# Designing a minibinder against Tessaracoccus NAD(+) diphosphatase

The target is NAD(+) diphosphatase from Tessaracoccus, possibly a single domain of it.

Target sequence: MADPGAMLEGDVLLGRHGGRVWFARAGKVTSGIPTPWRASHPDHWDLVAAAVALVHWHGTRPLCEACATPTVPEPGAARRRCPACGLLAFVRHDPAVIVAITDPDDRLLLGRQATWPQGRFSVIAGFVEPGESLEQAVWREVAEEVGVELDAVSYVSSQPWPVPRSLMLGFAASAPDDRLAVDGVEIVEARYWSREELQVAVARAELTLPGGVSIARHLIDSWAAGRLPRPGA

Starting binder sequence: MMYVNIRPKLSGSGNFIITLEIYDDFGTPLTVELKFVDDDDDDETKEEVIKELREIFKNFGLSEEAFEEFLN

Predicted complex (target, then binder):
């Protein structure tokens, strides 16, 4: 049991990890040298994602959904309570699908969003809309953004991404051929890449992939290593 | 576009604190402090604390060189 005297006002209790009880709070940039977090599968990502999600959420100072009274954190700050009506509030996640699509030659589809610099590419992603299953969101996003009618879809893994509050749900998918029709609004450029083409473009700094901690990078790396089976194959 | 920078430190009381700097798609920073409390409330030597901190650095993907600089 954690020592109650160690938990301060404004602390969020995260729970036990590695034999230690962890807390988070809003912080300020201090002295020291920032070190980019580069581990592809950090053991503590769930801890970091929870800290970010909860600290950010509490920082928005949410009002009660029923009566608009400002809520207050409960001890441990896993939830908030309306002091007027007693209603509980919880942090929310917005589910988003993210999809590694391969054609019959096992080439990977990468696209560039309109707001990204030239050369910045990733797999296709989009939010799940009300009423959709995850698979329906995959089929809709892919058809809308790149004009592909997928043959098969399978779940791979998920990752919380709490900036601002996404839960990323990763899939692999099979395209029937290499035809594309980008929407020109969200996606302005897309193509299928062989492993050799991708390796060369990255080595020449002509193409920039997502950061190493992200599920987007995990899907790309898994495909590159031959560990991402093509669905329906 | 999101990325995370990590700034480990020891507080004046000896608590291990990790400051996370998180940047969204617009470059707006969110800063979060993590700290831990030992659940066992035992008497640890300095060598035992250093060993635990080294493992924590490894679990956050920080290099042995970064850990040695942190200690100095």
């Amino acid at each position: 049991m954690a020592d109650p005297g160690a938990m301060l006002e404004g602390d969020v209790l995260l729970g036990r990890h590695g034999g230690r009880v962890w807390f988070a709070r809003a912080g300020k940039v201090t002295s020291g040298i920032p070190t980019p977090w580069r581990a592809s599968h950090p053991d503590h990502w769930d801890l970091v994602a929870a800290a970010v999600a909860l600290v950010h959420w509490h920082g928005t100072r949410p009002l009660c959904e029923a009566c608009a009274t400002p809520t207050v954190p409960e001890p441990g700050a896993a939830r908030r309570r309306c002091p007027a009506c007693g209603l509980l509030a919880f942090v929310r996640h917005d589910p988003a699908v993210i999809v590694a699509i391969t054609d019959p030659d096992d080439r990977l589809l990468l696209g560039r969003q309109a707001t990204w610099p030239q050369g910045r590419f990733s797999v296709i992603a989009g939010f799940v809309e009300p009423g959709e299953s995850l698979e329906q969101a995959v089929w809709r996003e892919v058809a809308e953004e790149v004009g592909v009618e997928l043959d098969a879809v399978s779940y791979v893994s998920s990752q919380p991404w709490p900036v601002p509050r996404s839960l990323m749900l990763g899939f692999a998918a099979s395209a029937p051929d290499d035809r594309l029709a980008v929407d020109g609004v969200e996606i302005v450029e897309a193509r299928y890449w062989s492993r050799e083409e991708l390796q060369v473009a990255v080595a020449r700094a002509e193409l920039t992939l997502p950061g190493g901690v992200s599920i987007a990078r995990h899907l790309i790396d898994s495909w590159a290593a031959g560990r991402l089976p093509r669905p329906g194959a | 576009m999101m990325y995370v920078n990590i700034r480990p430190k020891l507080s004046g009381s000896g608590n291990f604190i990790i400051t996370l700097e998180i940047y969204d798609d617009f470059g707006t920073p969110l800063t979060v402090e993590l700290k831990f409390v030992d659940d066992d409330d035992d008497d640890e030597t300095k060598e035992e604390v250093i060993k635990e901190l080294r493992e924590i650095f490894k679990n956050f993907g920080l290099s042995e060189e970064a850990f040695e600089e942190f200690l100095n």

All structures and binding effects described here are computed, and none has been measured.

## Round 1

The binder changes from K to R at position 35 and D to E at 39. K35 forms a salt bridge with target D11, hydrogen-bonds to the backbones of A6 and F23, and rests against F23. D39, in a loop, pairs with target R16.

Predicted binding is improved, and this becomes the parent sequence. Both salt bridges survive, while R35 also reaches target L8 and E39 reaches V21. Longer side chains of the same charge probably add contact at little cost.

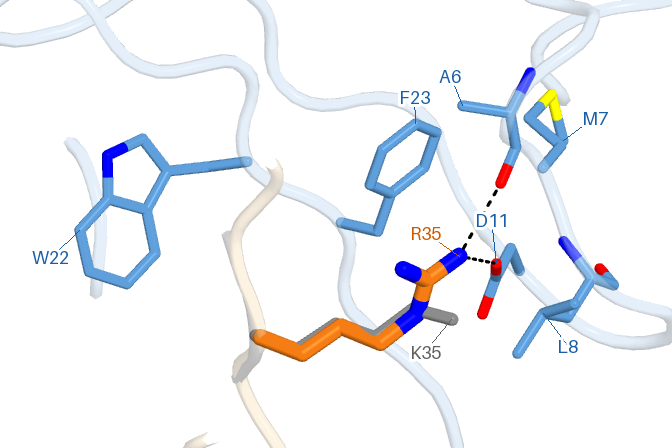
K to R at position 35 near target L8, D11 and F23, with the old side chain gray, the new one orange and target residues blue. Here and below, any dashes link polar atoms that lie close in one sampled model; the text follows the consensus of the predictions, so the two can differ.

## Round 2

The mutations are E to A at position 33, R to N at 35 and I to E at 56. E33 and R35, on the binder's third strand, pair with target R25 and D11 respectively. I56, in the first helix, touches target R20.

The variant ranks far worse and is dropped. No reliable binding arrangement emerges. Removing two salt bridges together is a plausible cause, though the change at 56 may contribute.

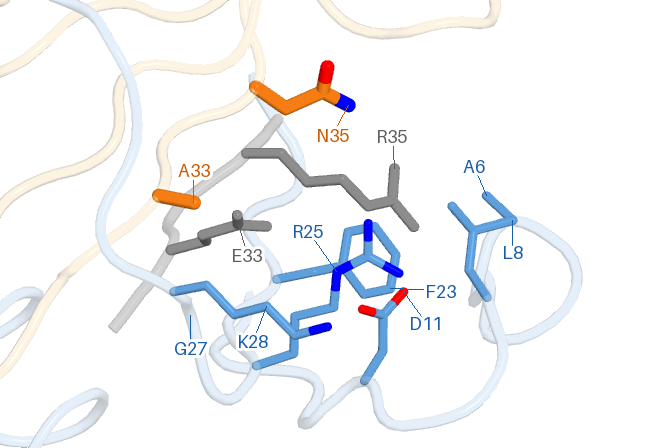
R to N at position 35 and E to A at 33, overlaid on the earlier pose near target D11, F23 and R25.

## Round 3

A single mutation, I to V at position 22, shortens a second-strand side chain that lies against target V52 and V163.

This is a better predicted binder and the new parent sequence. V22 touches only V52, but binder D24 now meets target V163 and binder M2 meets P162. Losing a methyl group may let the neighbors settle closer.

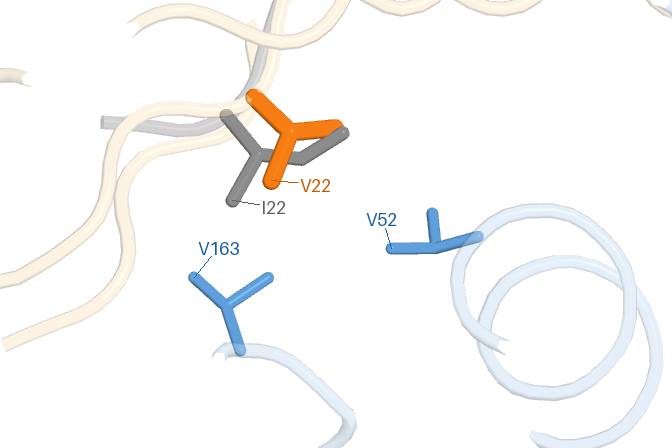
I to V at position 22, with target V52 and V163.

## Round 4

The mutations are V to I at position 4, N to Y at 5, T to V at 31 and N to E at 59. V4 and T31 pair through their backbones with target W37 and G27 respectively. N5 touches target P34, and N59 touches H44.

The combination comes out ahead in the prediction and is carried forward. I4 adds target W45, Y5 spreads across P34, T35 and P36, and V31 adds V29. E59 forms a salt bridge with target R20. More nonpolar contact and a new charge pair could both help, but their shares cannot be separated.

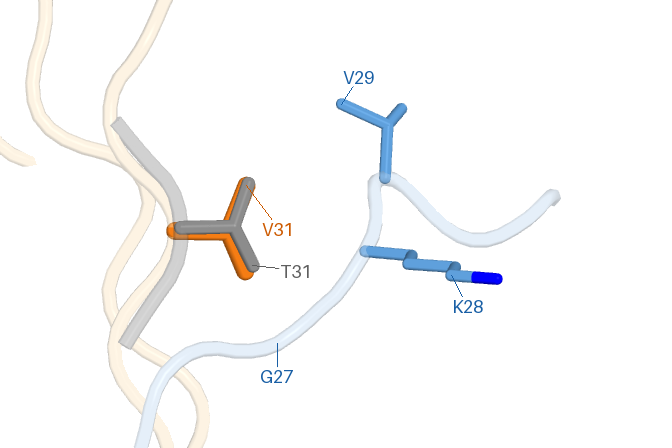
T to V at position 31, with target G27, K28 and V29.

## Round 5

Next come M to Q at position 2, V to Y at 31, R to I at 35 and F to N at 36. M2 nestles among target W45, W161, P162 and V163, and V31 runs along G27 to V29. R35 pairs with target D11, while F36 lies against R20 and W22.

Predicted binding is greatly reduced, with no dependable model of the complex, so the parent sequence stays. Two nonpolar contacts turn polar and a salt bridge becomes impossible, leaving several likely causes.

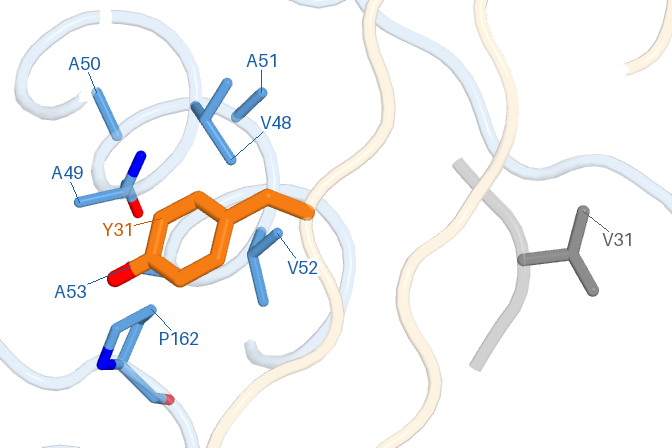
V to Y at position 31, overlaid on the earlier pose with target V48 to A53 and P162.

## Round 6

The binder takes Y to E at position 5, F to N at 36, V to S at 37 and E to N at 59. Y5 covers target P34 to P36, F36 touches R20 and W22, V37 pairs with the V21 backbone, and E59 bridges to R20.

The result is a poorer predicted binder and is set aside. N36 and S37 keep those contacts, but E5 only grazes the target and N59 loses the salt bridge. These two losses may explain the decline. Because a complex is still modelled with N36, that mutation alone probably does not account for round 5.

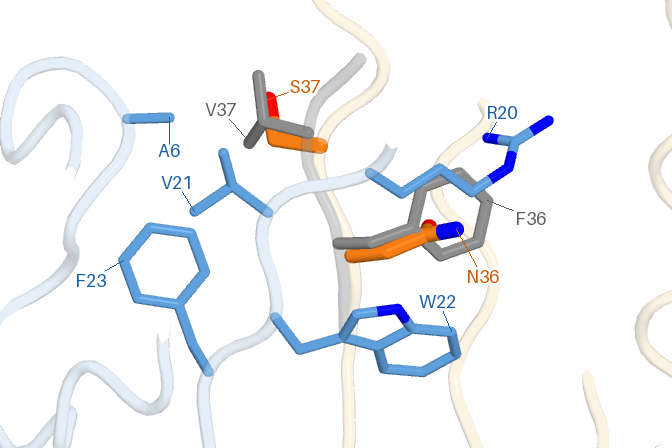
V to S at position 37 and F to N at 36, with target R20, V21, W22 and F23.

## Round 7

The mutations are S to D at position 11, N to Q at 15 and I to V at 56. Neither S11 nor N15 has a lasting target contact, while I56 touches target R20.

The variant ranks better and becomes the parent sequence. Binder D11 forms a salt bridge with target R25, Q15 makes no stable contact, and V56 still touches R20. Binder E55 also gains a salt bridge to R20. Extra acidic partners for these arginines may be the benefit.

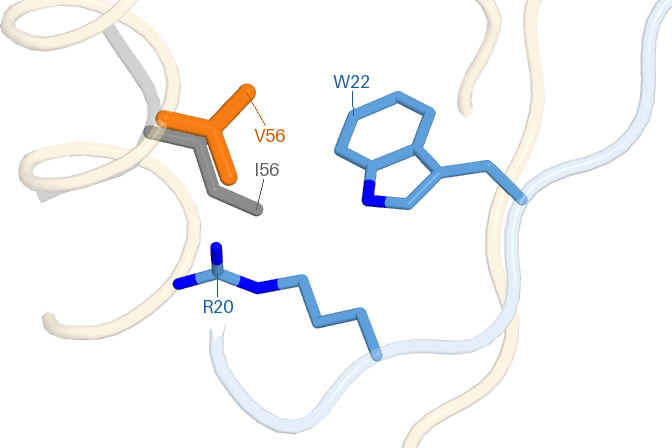
I to V at position 56, with target R20 and W22.

## Round 8

This round combines K to S at position 9 with F to Y at 36. K9 brushes target T30, and F36 lies against R20 and W22.

Predicted binding is essentially unchanged, and the parent sequence is retained. Y36 keeps both contacts, S9 has none that persists, and binder R7 loses its hydrogen bond to target G32. The lysine's marginal contact seems to matter little.

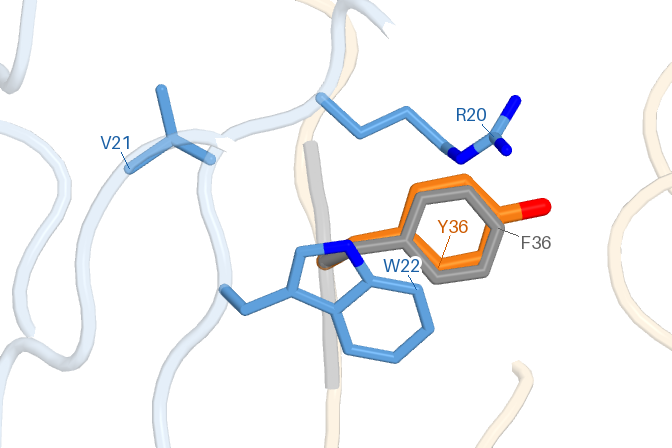
F to Y at position 36, with target R20, V21 and W22.

## Round 9

The mutations are Y to D at position 3, Y to S at 5, V to T at 31 and V to F at 32. Y3 skims target R120, Y5 covers P34 to P36, and V31 contacts G27 to V29. V32 sits against A51, V52 and V55 on a target helix.

This set comes out behind in the prediction and is discarded. D3 has no regular partner, S5 keeps only P34, T31 loses V29, and F32 loses A51. Binder V22, D24 and L30 also lose contacts, suggesting that the bulky phenylalanine pushes this region away, although the other mutations could share the blame.

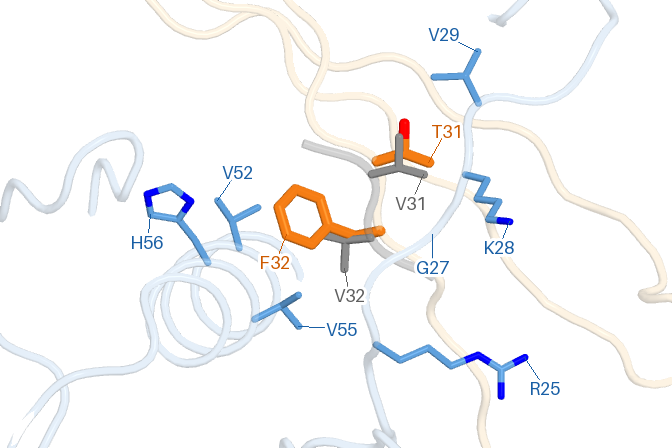
V to T at position 31 and V to F at 32, with target G27, K28, V29, V52 and V55.

## Round 10

The only mutation is E to P at position 59, where the helical glutamate pairs with target R20 and touches H44.

It is predicted to be very harmful and is not kept. P59 retains H44 but loses the salt bridge, and binder I4, I6 and R7 lose contacts too. The earlier N59 designs also lack this bridge yet include improvements, so charge is probably only part of the explanation. Proline cannot donate a backbone hydrogen bond and may distort the helix.

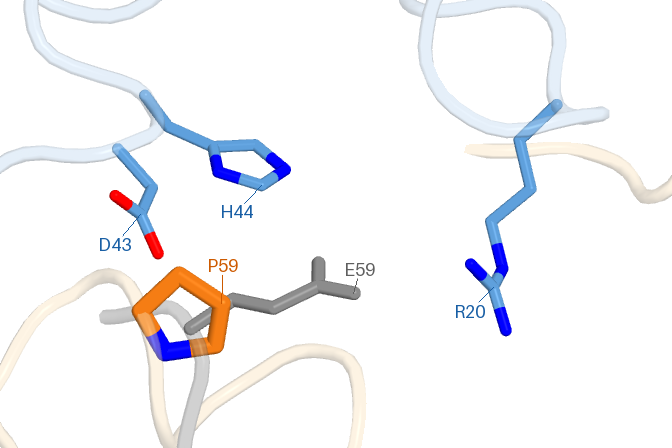
E to P at position 59, with target R20, D43 and H44.

## Round 11

F to Y at position 36 now appears alone, altering the ring beside target R20 and W22.

The mutation is predicted to be harmless but offers no gain, so F36 stays. Tyrosine touches the same residues, which suggests that the added hydroxyl neither helps nor interferes.

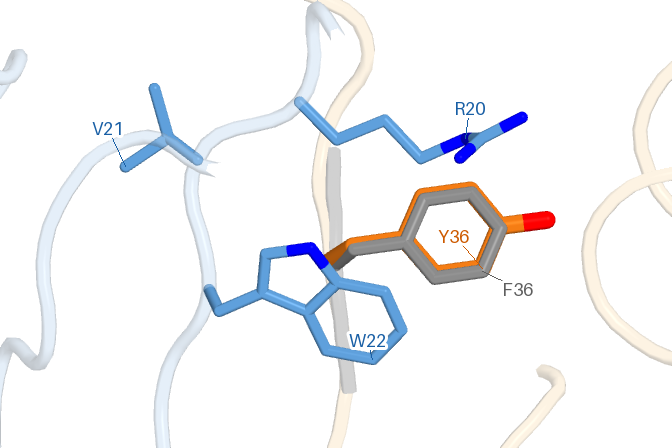
Y in place of F at position 36, beside target R20, V21 and W22.

## Round 12

The binder receives Y to G at position 5, E to S at 21, V to F at 56 and F to L at 60. Y5 covers target P34 to P36, E21 lightly touches V29, T30 and P34, and V56 meets R20. F60 rests on target W22 and H44 and hydrogen-bonds to W37 through its own backbone.

A much poorer predicted binder results, and the parent sequence stands. G5 and S21 make only faint contacts, F56 takes over target W22 and H44, and L60 moves to W45 and V48. The first strand slips by two residues, so binder M2 and I4 inherit the backbone partners of I4 and I6. Flexible glycine and a rearranged helix face could each promote this slip.

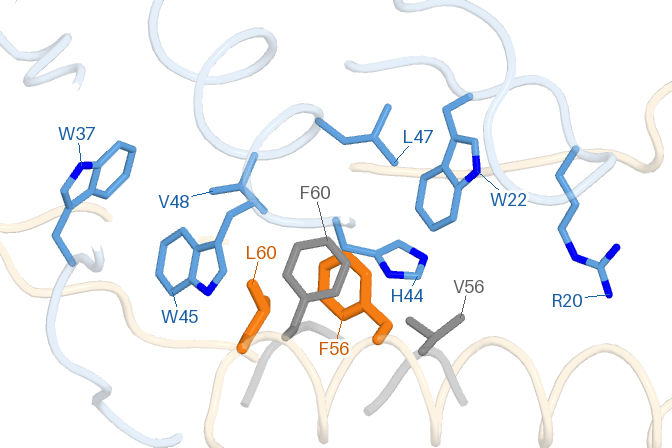
F to L at position 60 and V to F at 56, with target W22, H44, W45 and V48.

## Round 13

The mutation is D to P at position 38, at the end of the third strand, where aspartate grazes target G19.

The variant ranks about level and is not adopted. P38 makes the same faint contact. Proline is probably easier to accommodate at this strand end than in the helix.

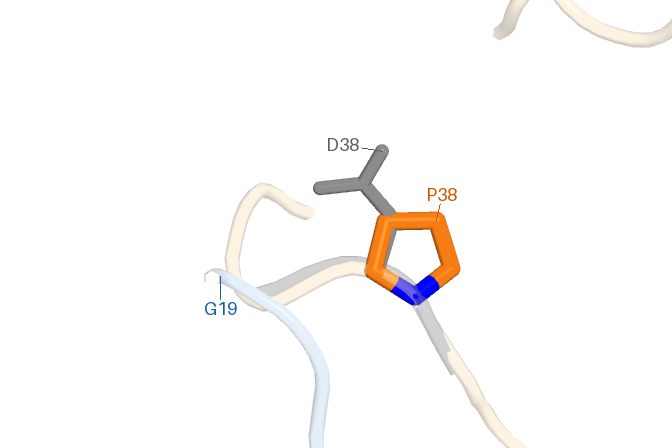
D to P at position 38, with target G19.

## Round 14

The mutations are R to F at position 7, D to N at 11 and I to V at 17. R7 hydrogen-bonds to target T30 and G32 and touches P34. Binder D11 pairs with target R25, which I17 brushes.

Predicted binding holds steady, so the parent sequence remains. F7 lies against T30 and P34, while N11 and V17 have no lasting partners. Binder K9 and E21 gain hydrogen bonds to T30, perhaps compensating. Neither R7 nor the salt bridge from position 11 appears indispensable.

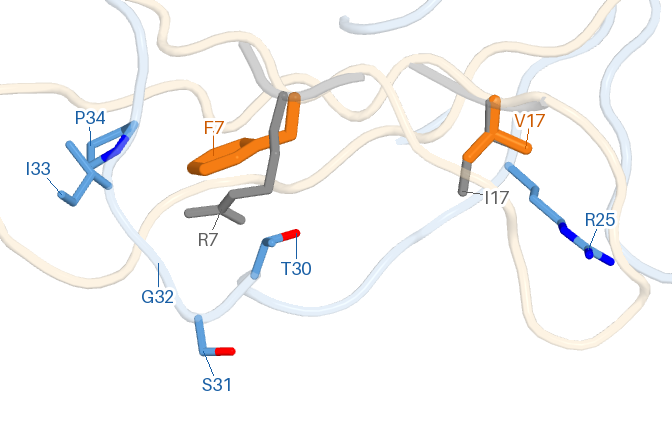
R to F at position 7 and I to V at 17, with target R25, T30 and P34.

## Round 15

F to Y at position 36, beside target R20 and W22, is paired with A to L at 66, a second-helix site without stable target contact.

The pair is predicted to be neutral and is left out. Y36 preserves its contacts and L66 gains none, as might be expected away from the interface.

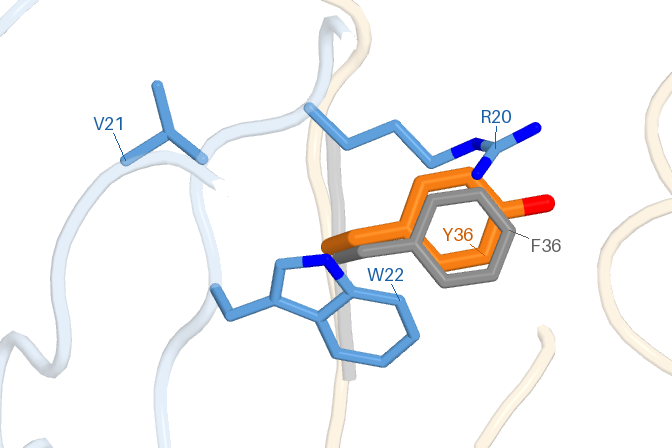
F to Y at position 36, next to target R20, V21 and W22.

## Round 16

The mutations are I to L at position 4, V to F at 32, R to E at 35 and E to M at 52. I4 touches target W37 and W45, and V32 touches A51, V52 and V55. R35 and E52 pair with target D11 and R20 respectively.

The variant falls far behind in the prediction and is dropped. Its placement on the target is too uncertain to interpret. E35 would face the like-charged target D11, M52 cannot form a salt bridge, and F32 may crowd the target helix.

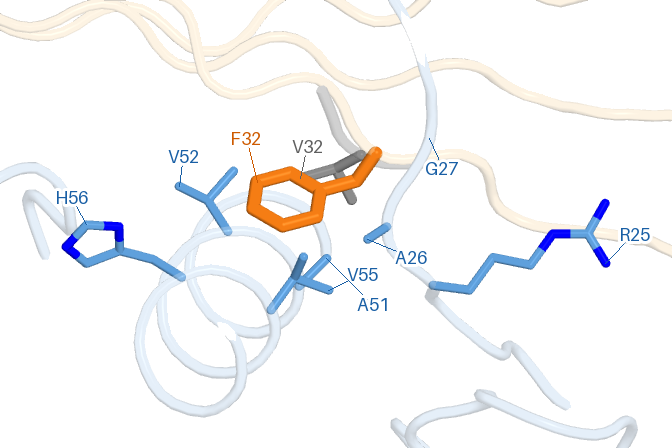
V to F at position 32, overlaid on the earlier pose with target A51, V52 and V55.

## Round 17

The binder changes from I to R at position 6 and V to N at 37. I6 pairs with the target T35 backbone and touches T35 and W37. V37 pairs with the target V21 backbone and touches A6 and F23.

Predicted binding drops sharply, and the parent sequence is kept. R6 loses its original contacts and hydrogen-bonds to the target K28 backbone instead, while N37 keeps only its backbone pairing. Binder M2 also leaves target W45, W161 and P162. Polar side chains probably fit these nonpolar sites badly, though neither mutation is isolated.

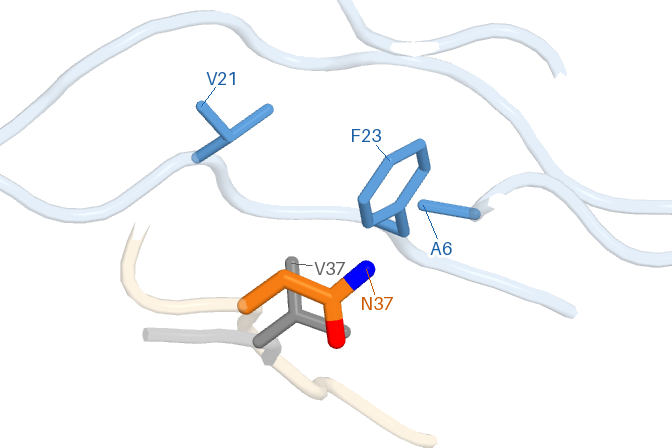
V to N at position 37, with target A6, V21 and F23.

## What the target wants from a binder

The best design is the parent sequence from round 7, carrying the mutations of rounds 1, 3, 4 and 7. It is a far better predicted binder than the start, with a confidently modelled interface.

Final sequence: MMYIYIRPKLDGSGQFIITLEVYDDFGTPLVVELRFVDEDDDDETKEEVIKELREVFKEFGLSEEAFEEFLN

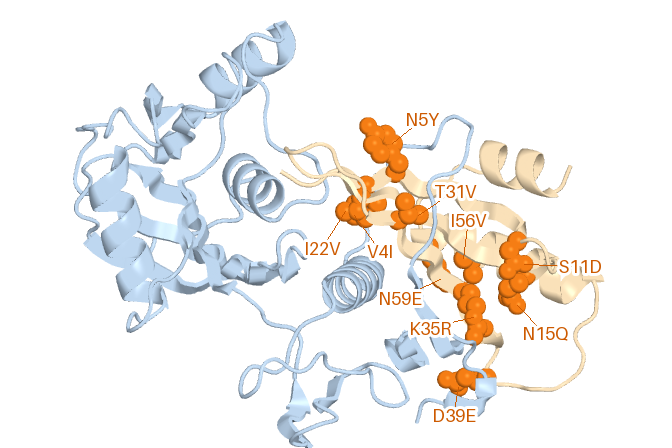
The final complex, with the target pale blue, the binder pale orange and side chains that differ from the start as orange spheres.

The predictions favor two strands that pair with the target backbone: binder positions 4 and 6 with target W37 and T35, and positions 31, 33, 35 and 37 with target G27, R25, F23 and V21. Branched nonpolar side chains suit 4, 6, 31 and 37, and valine suits 22 and 32 against the target helix. The favored designs also have methionine at 2, tyrosine at 5 over target P34 to P36, either phenylalanine or tyrosine at 36, and phenylalanine at 60.

Among charges, the predictions favor arginine at 35 facing target D11, and glutamates at 33 facing R25, at 39 facing R16, and at 52, 55 and 59 around R20. Positions 7, 9, 11, 17, 38 and 66 appear more tolerant.

The clearest thing to avoid is proline at 59. Replacing R35 or Y5, placing large aromatics at 32 or 56, and making 6 or 37 polar also accompany poorer predicted binding, although that evidence comes only from combined mutations.